# Mutating a minibinder against a GntR family regulator

A phenylalanine, the first of an adjacent pair near the start of the target chain, marks one end of the β-strand that runs through this binding site. The target was a GntR family transcriptional regulator from Enorma massiliensis, possibly a single domain of it, and the binder had 92 residues. All structures and outcomes here came from calculation, with nothing measured experimentally.

Target sequence: MQFFLALRHIHEPDIARHLNIQPDDFVYHHCRTRCLDGLPIVIEYTYMPLDLVPGLKKSQLYQSVYAYLRDVLGYKISSFHHIIRAVAATEEEAERLEVAAGSPLLELEQVGFLDDGTPFEYSVSRNVGDRSELRDINVVLLFAPSSVRLDAASAE

Starting binder: MEFELEGFKFIFDEDGGLEFVLDLDDDDYDEEDLEEVLEFLEELIDEIEEMIEENKDNPENARKYRKQLKALEVFYELIEDILEEVEEEKRQ

The two are predicted to dock like this:
């Protein structure tokens, strides 16, 4: 299966904490392999609390879940928090991405938040390393090197 | 436990949890198969509603069954949506 939706209890305690839900709460879990010109480039794993996303239909999963949240449910998405890692493809991921097992993938882990601070989405994308790039533009204010403080706290 | 009905997968876990899996790559659904799945889901929904009533004096159990009911209702609506698409294609 290259694209599926599961409705289930959240089994992953770290994901439940990111979403501020309990182990017996249900989620939409959808998984999708995206292709460019027939070549797989990314696997996306997404989790959304069931109670936050009523009325989700098959067509919204194909098109834009964010448009559904915004335009139909009236949600205001305010931020995404990201973690970026290099990871190795599992055997299953290698098969789906048509790469060798252990091939390098670029992982983007994120949590999406509504404007009231409610986490509505936890997602991981695993992108084929030689077919993908992350571009980041950082506007440097000449007087604000404050991001260094977070690194010093986490070095322990 | 895992079983399939008309190509739709249902997984029951040891803690009374439910998991429904919909293959979104599949677009060859038979109208009769979808109707059979909906009938099965109606029976499950009825059973869970009975469990909620039987546990009205046990709020923790009733809460768990109400969460299961919500998930069943969401899956039911998804299958109804697919059935409506199949029926609309025939009306063209």

In the starting model, the binder's third strand paired with the target strand carrying Phe3, Leu5 and Leu7. The following binder loop lay against target Phe3, Lys58 and Leu61, while the binder's second helix crossed target Phe26, Tyr28 and Lys57. Each mutant was made from the best design so far and compared with it.

## 1. Glu19→Arg, Val21→Ile, Leu22→Met and Tyr29→Leu

On the binder strand, Glu19 packed against target Arg8, Val21 against Phe4, and Leu22 paired its backbone with Leu5. Loop residue Tyr29 only grazed target Lys58.

Predicted binding was weaker, and the starting design was kept. Arg19 still met Arg8, Ile21 shifted to Ala6, Met22 added packing on Leu5, and Leu29 made no lasting contact. Placing one arginine beside another may have been costly, but the four mutations could not be judged separately.

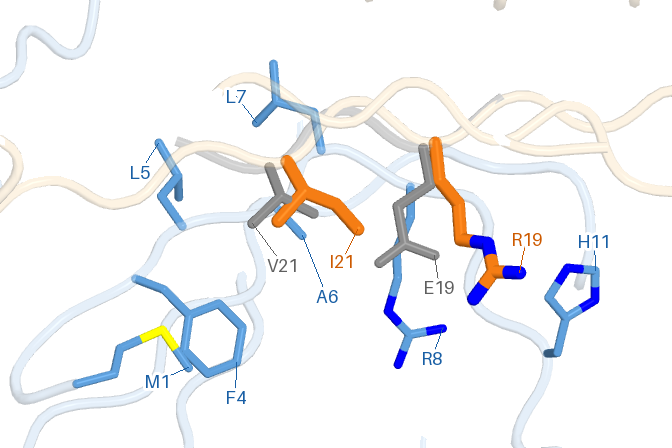
Glu19→Arg and Val21→Ile near target Phe4, Ala6 and Arg8, with old side chains gray, new ones orange and target residues blue. In every panel, a dashed line is a polar contact in that particular model; some don't hold up in repeat predictions, and the text doesn't count them.

## 2. Val21→Ser

Binder Val21, which rested on target Phe4, was replaced with a small polar residue.

Predicted binding was essentially unchanged, so valine stayed. Ser21 touched both Phe4 and Ala6, while binder Leu24 lost its packing on Phe4. The tolerance of serine suggested that position 21 did not depend on burying a hydrophobic side chain.

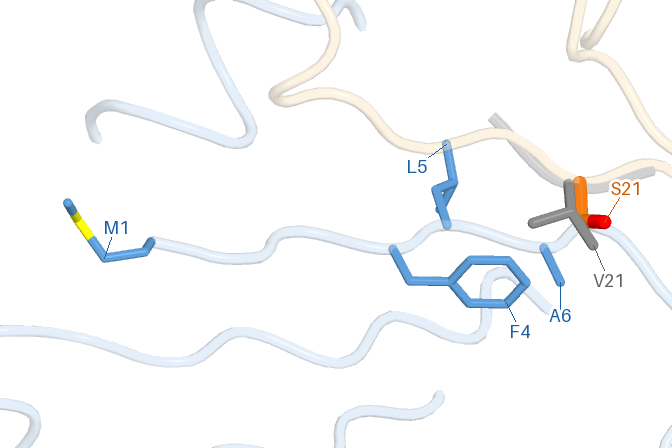
Val21→Ser beside target Phe4 and Ala6.

## 3. Gln68→Asn

Gln68, on the binder's second helix, lay against target Phe26. The mutation kept the amide and shortened the side chain by one methylene.

The calculation favored this mutant, which became the best design so far. Asn68 still packed on Phe26. Elsewhere, binder Phe20 gained packing on target Leu7, and binder Tyr29 formed a hydrogen bond with Lys58. The shorter side chain may have let the helix settle more comfortably against the target.

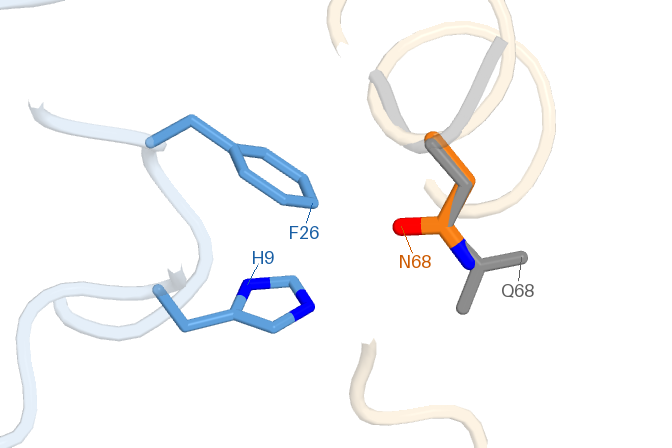
Gln68→Asn with target His9 and Phe26.

## 4. Asp25→Trp, Lys67→Arg, Asn68→Trp and Ala71→Val

Binder Asp25 hydrogen-bonded to the backbone of target Gln2 and Phe3. On the helix, Lys67, Asn68 and Ala71 all touched target Phe26, and Lys67 also formed salt bridges with the target's Asp24 and Asp25.

Predicted binding was greatly reduced, and the mutant was dropped. It could not be placed reliably on the target. Every replacement was larger, so crowding around Phe26 was plausible, as was the loss of the binder aspartate's hydrogen bonds. No single mutation could be blamed.

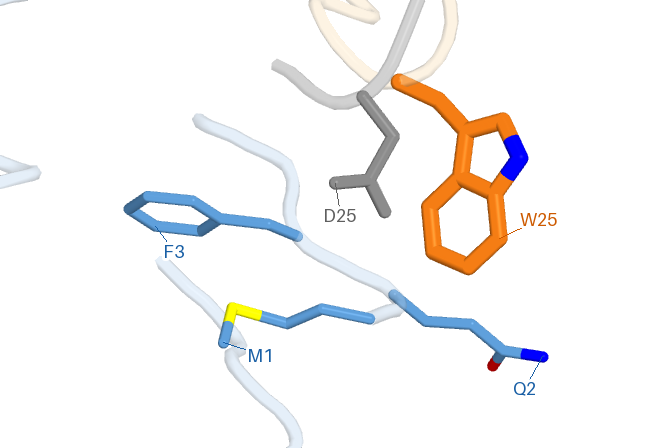
Asp25→Trp near target Met1, Gln2 and Phe3, with the mutant superimposed on the earlier design's pose.

## 5. Phe20→His, Leu22→Met, Asn68→Thr and Leu78→Lys

Binder Phe20 and Leu22 paired with the backbone of target Leu7 and Leu5, and Phe20 also packed on Leu7. Asn68 touched target Phe26, while Leu78 lay on Lys57 and Lys58.

The calculation strongly disfavored the combination, and none of it was retained. No dependable binding arrangement emerged. A lysine facing target lysines could have been repelled, and histidine was a more polar partner for Leu7, but neither mutation was tested alone.

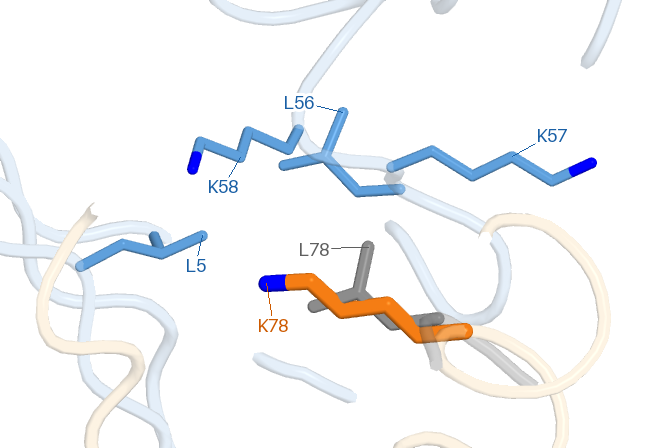
Leu78→Lys among target Leu5, Leu56, Lys57 and Lys58.

## 6. Leu22→Phe

Binder Leu22, hydrogen-bonded through its backbone to target Leu5, was exchanged for an aromatic residue.

Predicted binding was reduced, and leucine was kept. Phe22 preserved the pairing and added packing on Leu5. However, binder Leu24 lost contact with Phe4, and binder Asp25 traded its hydrogen bond to Gln2 for bonds to Tyr62. The ring may have nudged the neighboring loop out of position.

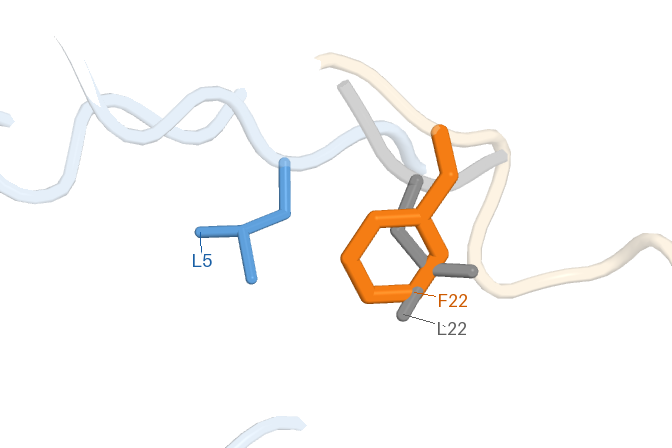
Leu22→Phe next to target Leu5.

## 7. Leu18→His

Leu18, on the binder's third strand, packed against target Phe26.

The mutant had weaker predicted binding and was set aside. His18 touched the same ring, so the contacts did not explain the difference. A polar imidazole may simply have suited this nonpolar surface less well.

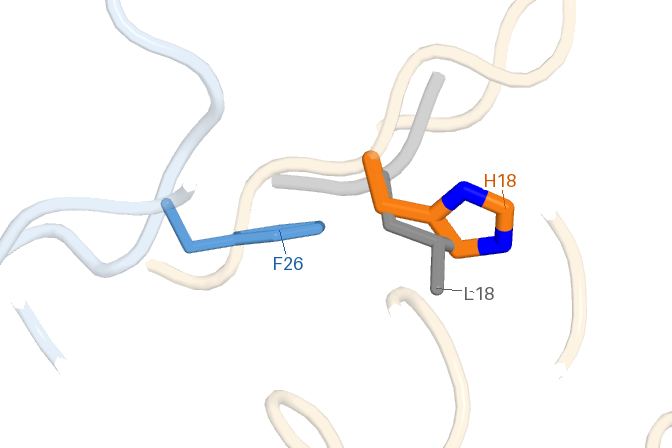
Leu18→His beside target Phe26.

## 8. Phe20→Met

Binder Phe20 met target Leu7 through both backbone pairing and side-chain packing.

Predicted binding improved, and Met20 joined Asn68 in the best design so far. Methionine kept both interactions with Leu7. Binder Leu18 gained a backbone hydrogen bond to His9 and Val21 packed on Phe4, although Tyr29 and Leu78 lost their contacts with Lys58. A flexible hydrophobic chain probably let the strands fit together better than the rigid ring had.

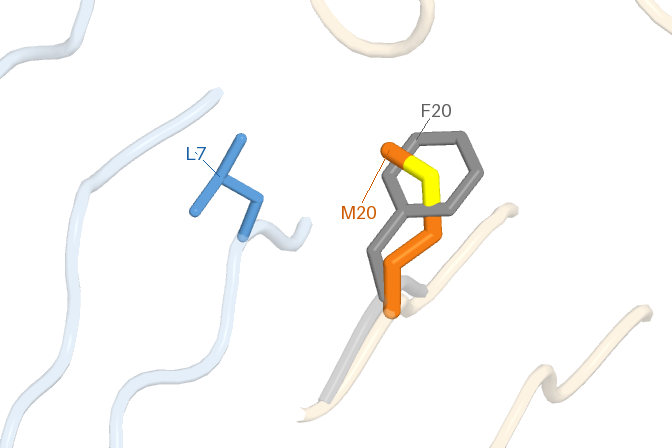
Phe20→Met against target Leu7.

## 9. Leu24→Gly, Asp25→Glu, Asn68→Ser and Leu78→Glu

Binder Leu24 packed among target Phe3, Phe4, Leu5 and Lys58, with backbone hydrogen bonds to Phe3 and Tyr62. Binder Asp25 bonded to the backbone of Gln2 and Phe3. Asn68 touched Phe26 and by now also hydrogen-bonded to His9, while Leu78 rested on Lys57.

Predicted binding was far weaker, and the mutant was discarded. Its position on the target was uncertain. Glycine removed a well-embedded side chain, a likely cost, though the other three mutations may have contributed.

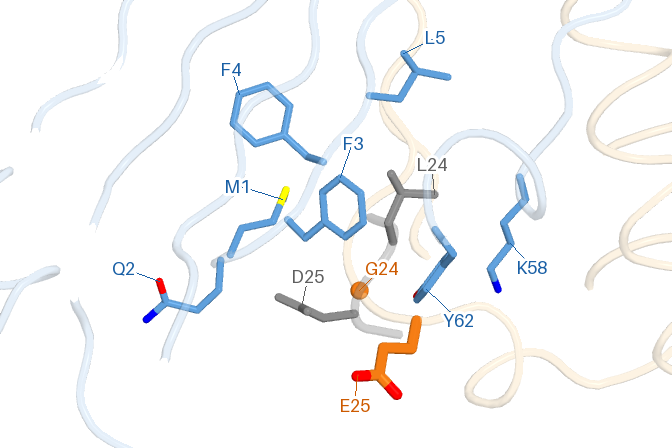
Leu24→Gly and Asp25→Glu near target Gln2, Phe3, Leu5 and Lys58, with the mutant overlaid on the earlier design's pose.

## 10. Leu22→Phe with Met20 present

Binder Leu22 still paired with target Leu5, and phenylalanine was now tested there alongside Met20.

The calculation again disfavored it, leaving leucine in place. Phe22 packed on Leu5, but binder Met20 lost its packing on Leu7, and both Val21 and Leu24 came away from Phe4. In both backgrounds, the ring seemed to gain its own contact at its neighbors' expense.

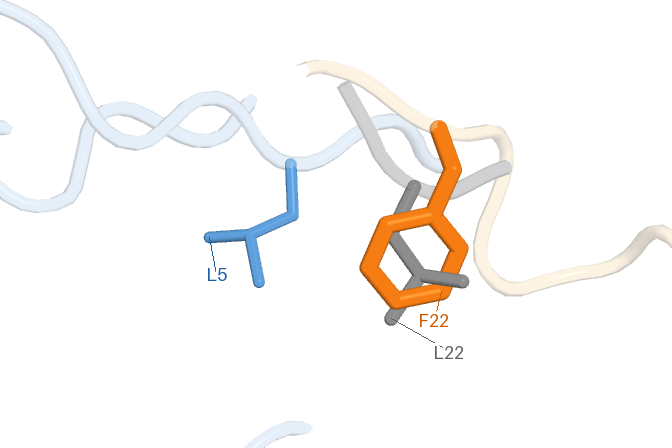
Leu22→Phe in the Met20 background, with target Leu5.

## 11. Leu22→Arg

The same binder leucine, opposite target Leu5, was replaced with a long, positively charged residue.

Predicted binding fell sharply, and arginine was not adopted. The calculation found no trustworthy arrangement for the complex. A charge beside nonpolar Leu5 and near target Lys58 was probably hard to accommodate. Together with the phenylalanine mutants, this suggested a need for a hydrophobic side chain of moderate size.

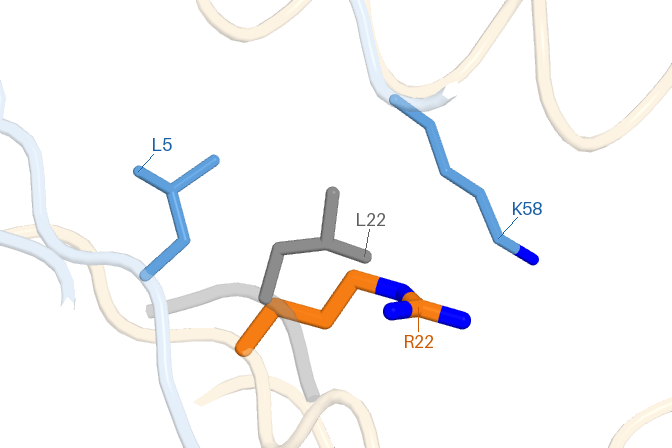
Leu22→Arg near target Leu5 and Lys58.

## 12. Leu24→Phe

Binder Leu24 sat in the loop among target Phe3, Phe4, Leu5 and Lys58.

This mutant was strongly disfavored by the calculation and was not carried forward. Phe24 kept the backbone hydrogen bonds and packed on Leu61 and Tyr62, but no longer on Phe4. Farther away, binder Met20, Val21 and Asn68 lost contacts with Leu7, Phe4 and His9, respectively. The rigid ring may have fitted only by displacing the rest of the binder.

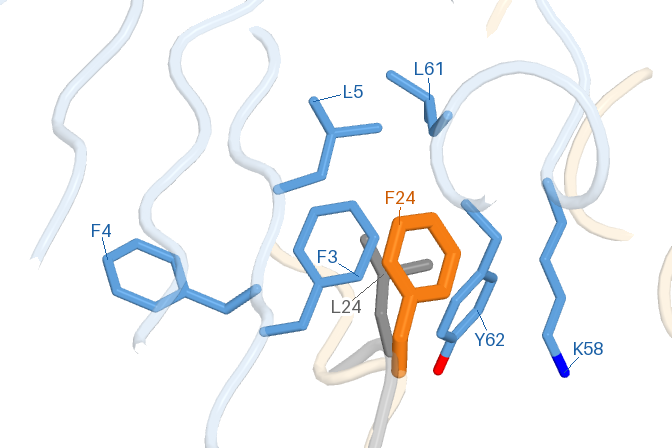
Leu24→Phe among target Phe3, Leu5, Lys58, Leu61 and Tyr62.

## 13. Glu19→Gln

Binder Glu19 packed against target Arg8. Glutamine offered nearly the same shape without the charge.

Predicted binding was reduced, so glutamate remained. Gln19 still lay against Arg8. Although no salt bridge had been modelled, a general attraction between opposite charges would fit both this result and the first mutant, which carried Arg19.

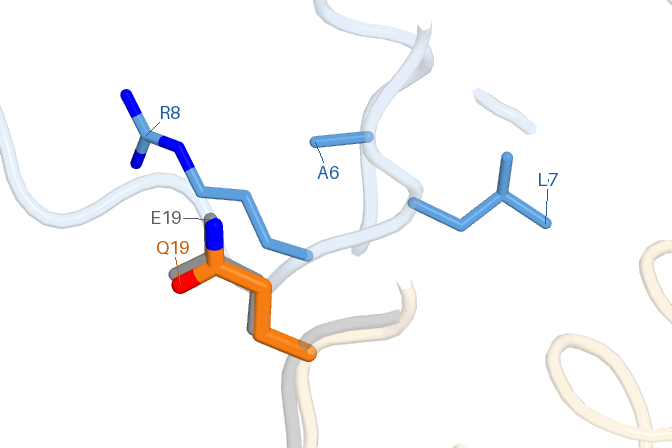
Glu19→Gln with target Ala6, Leu7 and Arg8.

## 14. Leu78→Phe

Leu78, on the binder's second helix, touched target Lys57.

The calculation showed no clear preference, and leucine was retained. Phe78 spread across Leu5, Leu56, Lys57, Lys58 and Leu61. Binder Tyr29 regained its hydrogen bond to Lys58, while Val21 lost Phe4. There appeared to be room for a ring here, but broader contact did not bring stronger predicted binding.

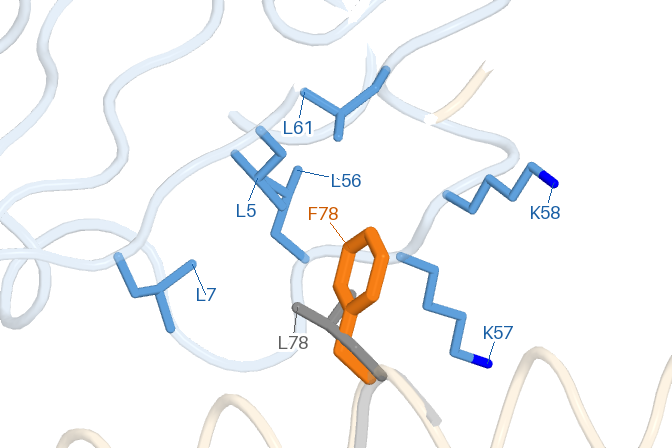
Leu78→Phe near target Leu5, Leu56, Lys57, Lys58 and Leu61.

## 15. Leu24→Gln

Binder Leu24, packed on target Phe3, Phe4, Leu5 and Lys58, was replaced with a polar residue of similar size.

Predicted binding was much weaker, and the mutation was abandoned. Gln24 only brushed Phe3 and Lys58, and binder Asp25 lost its hydrogen bonds to the target backbone. A new salt bridge from binder Lys70 to target Asp51 did not compensate. The loop apparently needed a well-fitting hydrophobic anchor to stay seated.

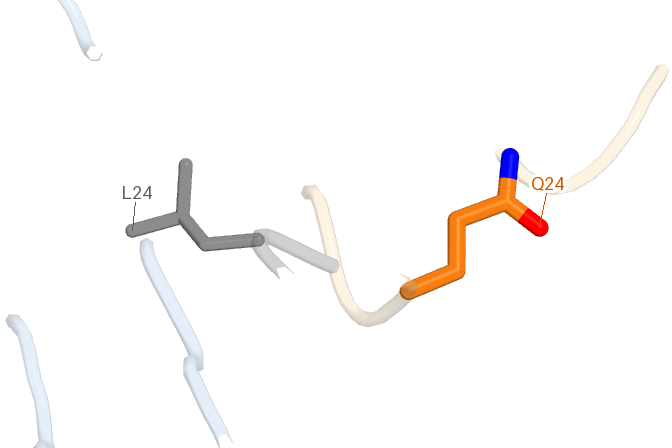
Leu24→Gln, with the earlier binder superimposed on the mutant's pose and no target residues drawn.

## 16. Asp23→Asn, Leu24→Met, Lys64→Phe and Glu80→Ala

Binder Asp23 touched target Met1, and Leu24 occupied its site among Phe3, Phe4, Leu5 and Lys58. On the helix, Lys64 grazed target Asp24, and Glu80 had no persistent target contact.

Predicted binding was stronger, and all four mutations were kept. Met24 preserved leucine's contacts and extended its packing to Leu61 and Tyr62. Phe64 packed on His9, Asn23 only skimmed Phe3 and Lys58, and Ala80 stayed clear of the target. Binder Asp26 and Tyr29 gained hydrogen bonds to Lys58, while Leu18 left Phe26. Methionine may have supplied reach without phenylalanine's rigidity, but its contribution was not isolated.

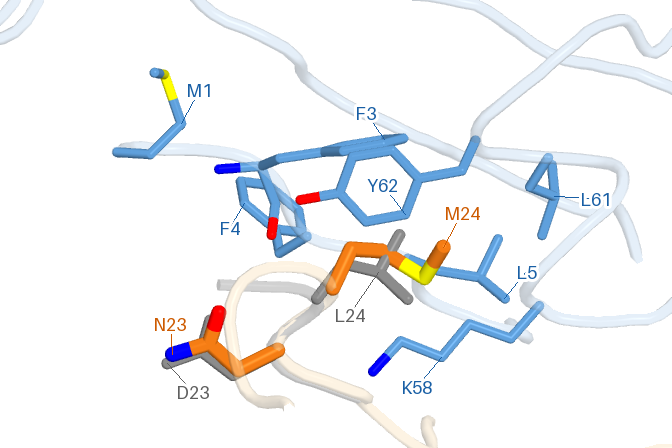
Leu24→Met and Asp23→Asn near target Met1, Phe3, Lys58, Leu61 and Tyr62.

## The resulting design

Mutant 16 was the best overall, with a confidently modelled interface and far stronger predicted binding than the start. It carried Phe20→Met, Asp23→Asn, Leu24→Met, Lys64→Phe, Gln68→Asn and Glu80→Ala.

Final binder: MEFELEGFKFIFDEDGGLEMVLNMDDDDYDEEDLEEVLEFLEELIDEIEEMIEENKDNPENARFYRKNLKALEVFYELIADILEEVEEEKRQ

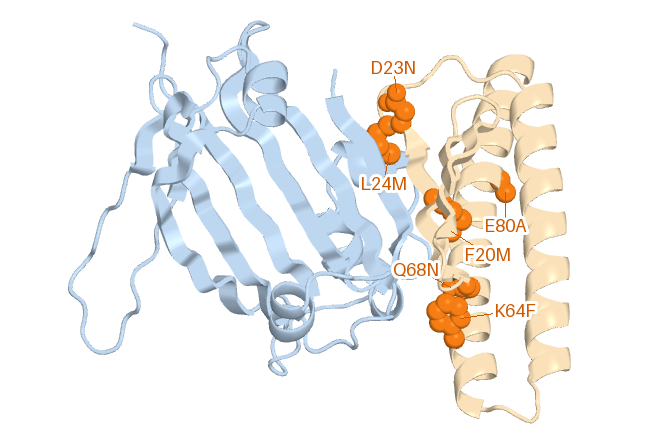
The final complex, with the target pale blue, the binder pale orange and the side chains that differ from the start as orange spheres.

## What this target wants from a binder

The predictions favored backbone pairing of binder positions 20, 22 and 24 with target Leu7, Leu5 and Phe3, backed by nonaromatic hydrophobic side chains. Methionine was preferred at 20 and leucine at 22, while 24 accepted leucine or, within a combined mutant, methionine. Leucine was favored over histidine at 18, and glutamate over glutamine at 19, facing target Arg8. Binder Asp25 held the target backbone at Gln2 and Phe3, though it was never mutated alone.

On the helix, the calculation preferred the short amide of Asn68 near target His9 and Phe26. The best model also kept binder Lys67 against target Asp24 and Asp25, and Val74 on Leu7, Tyr28 and Leu50. Position 78 tolerated leucine or phenylalanine, and strand position 21 tolerated valine or serine.

The predictions argued against phenylalanine at 22 or 24, arginine at 22 and glutamine at 24. Extra contacts at one position were of little use when the surrounding strand and loop lost theirs.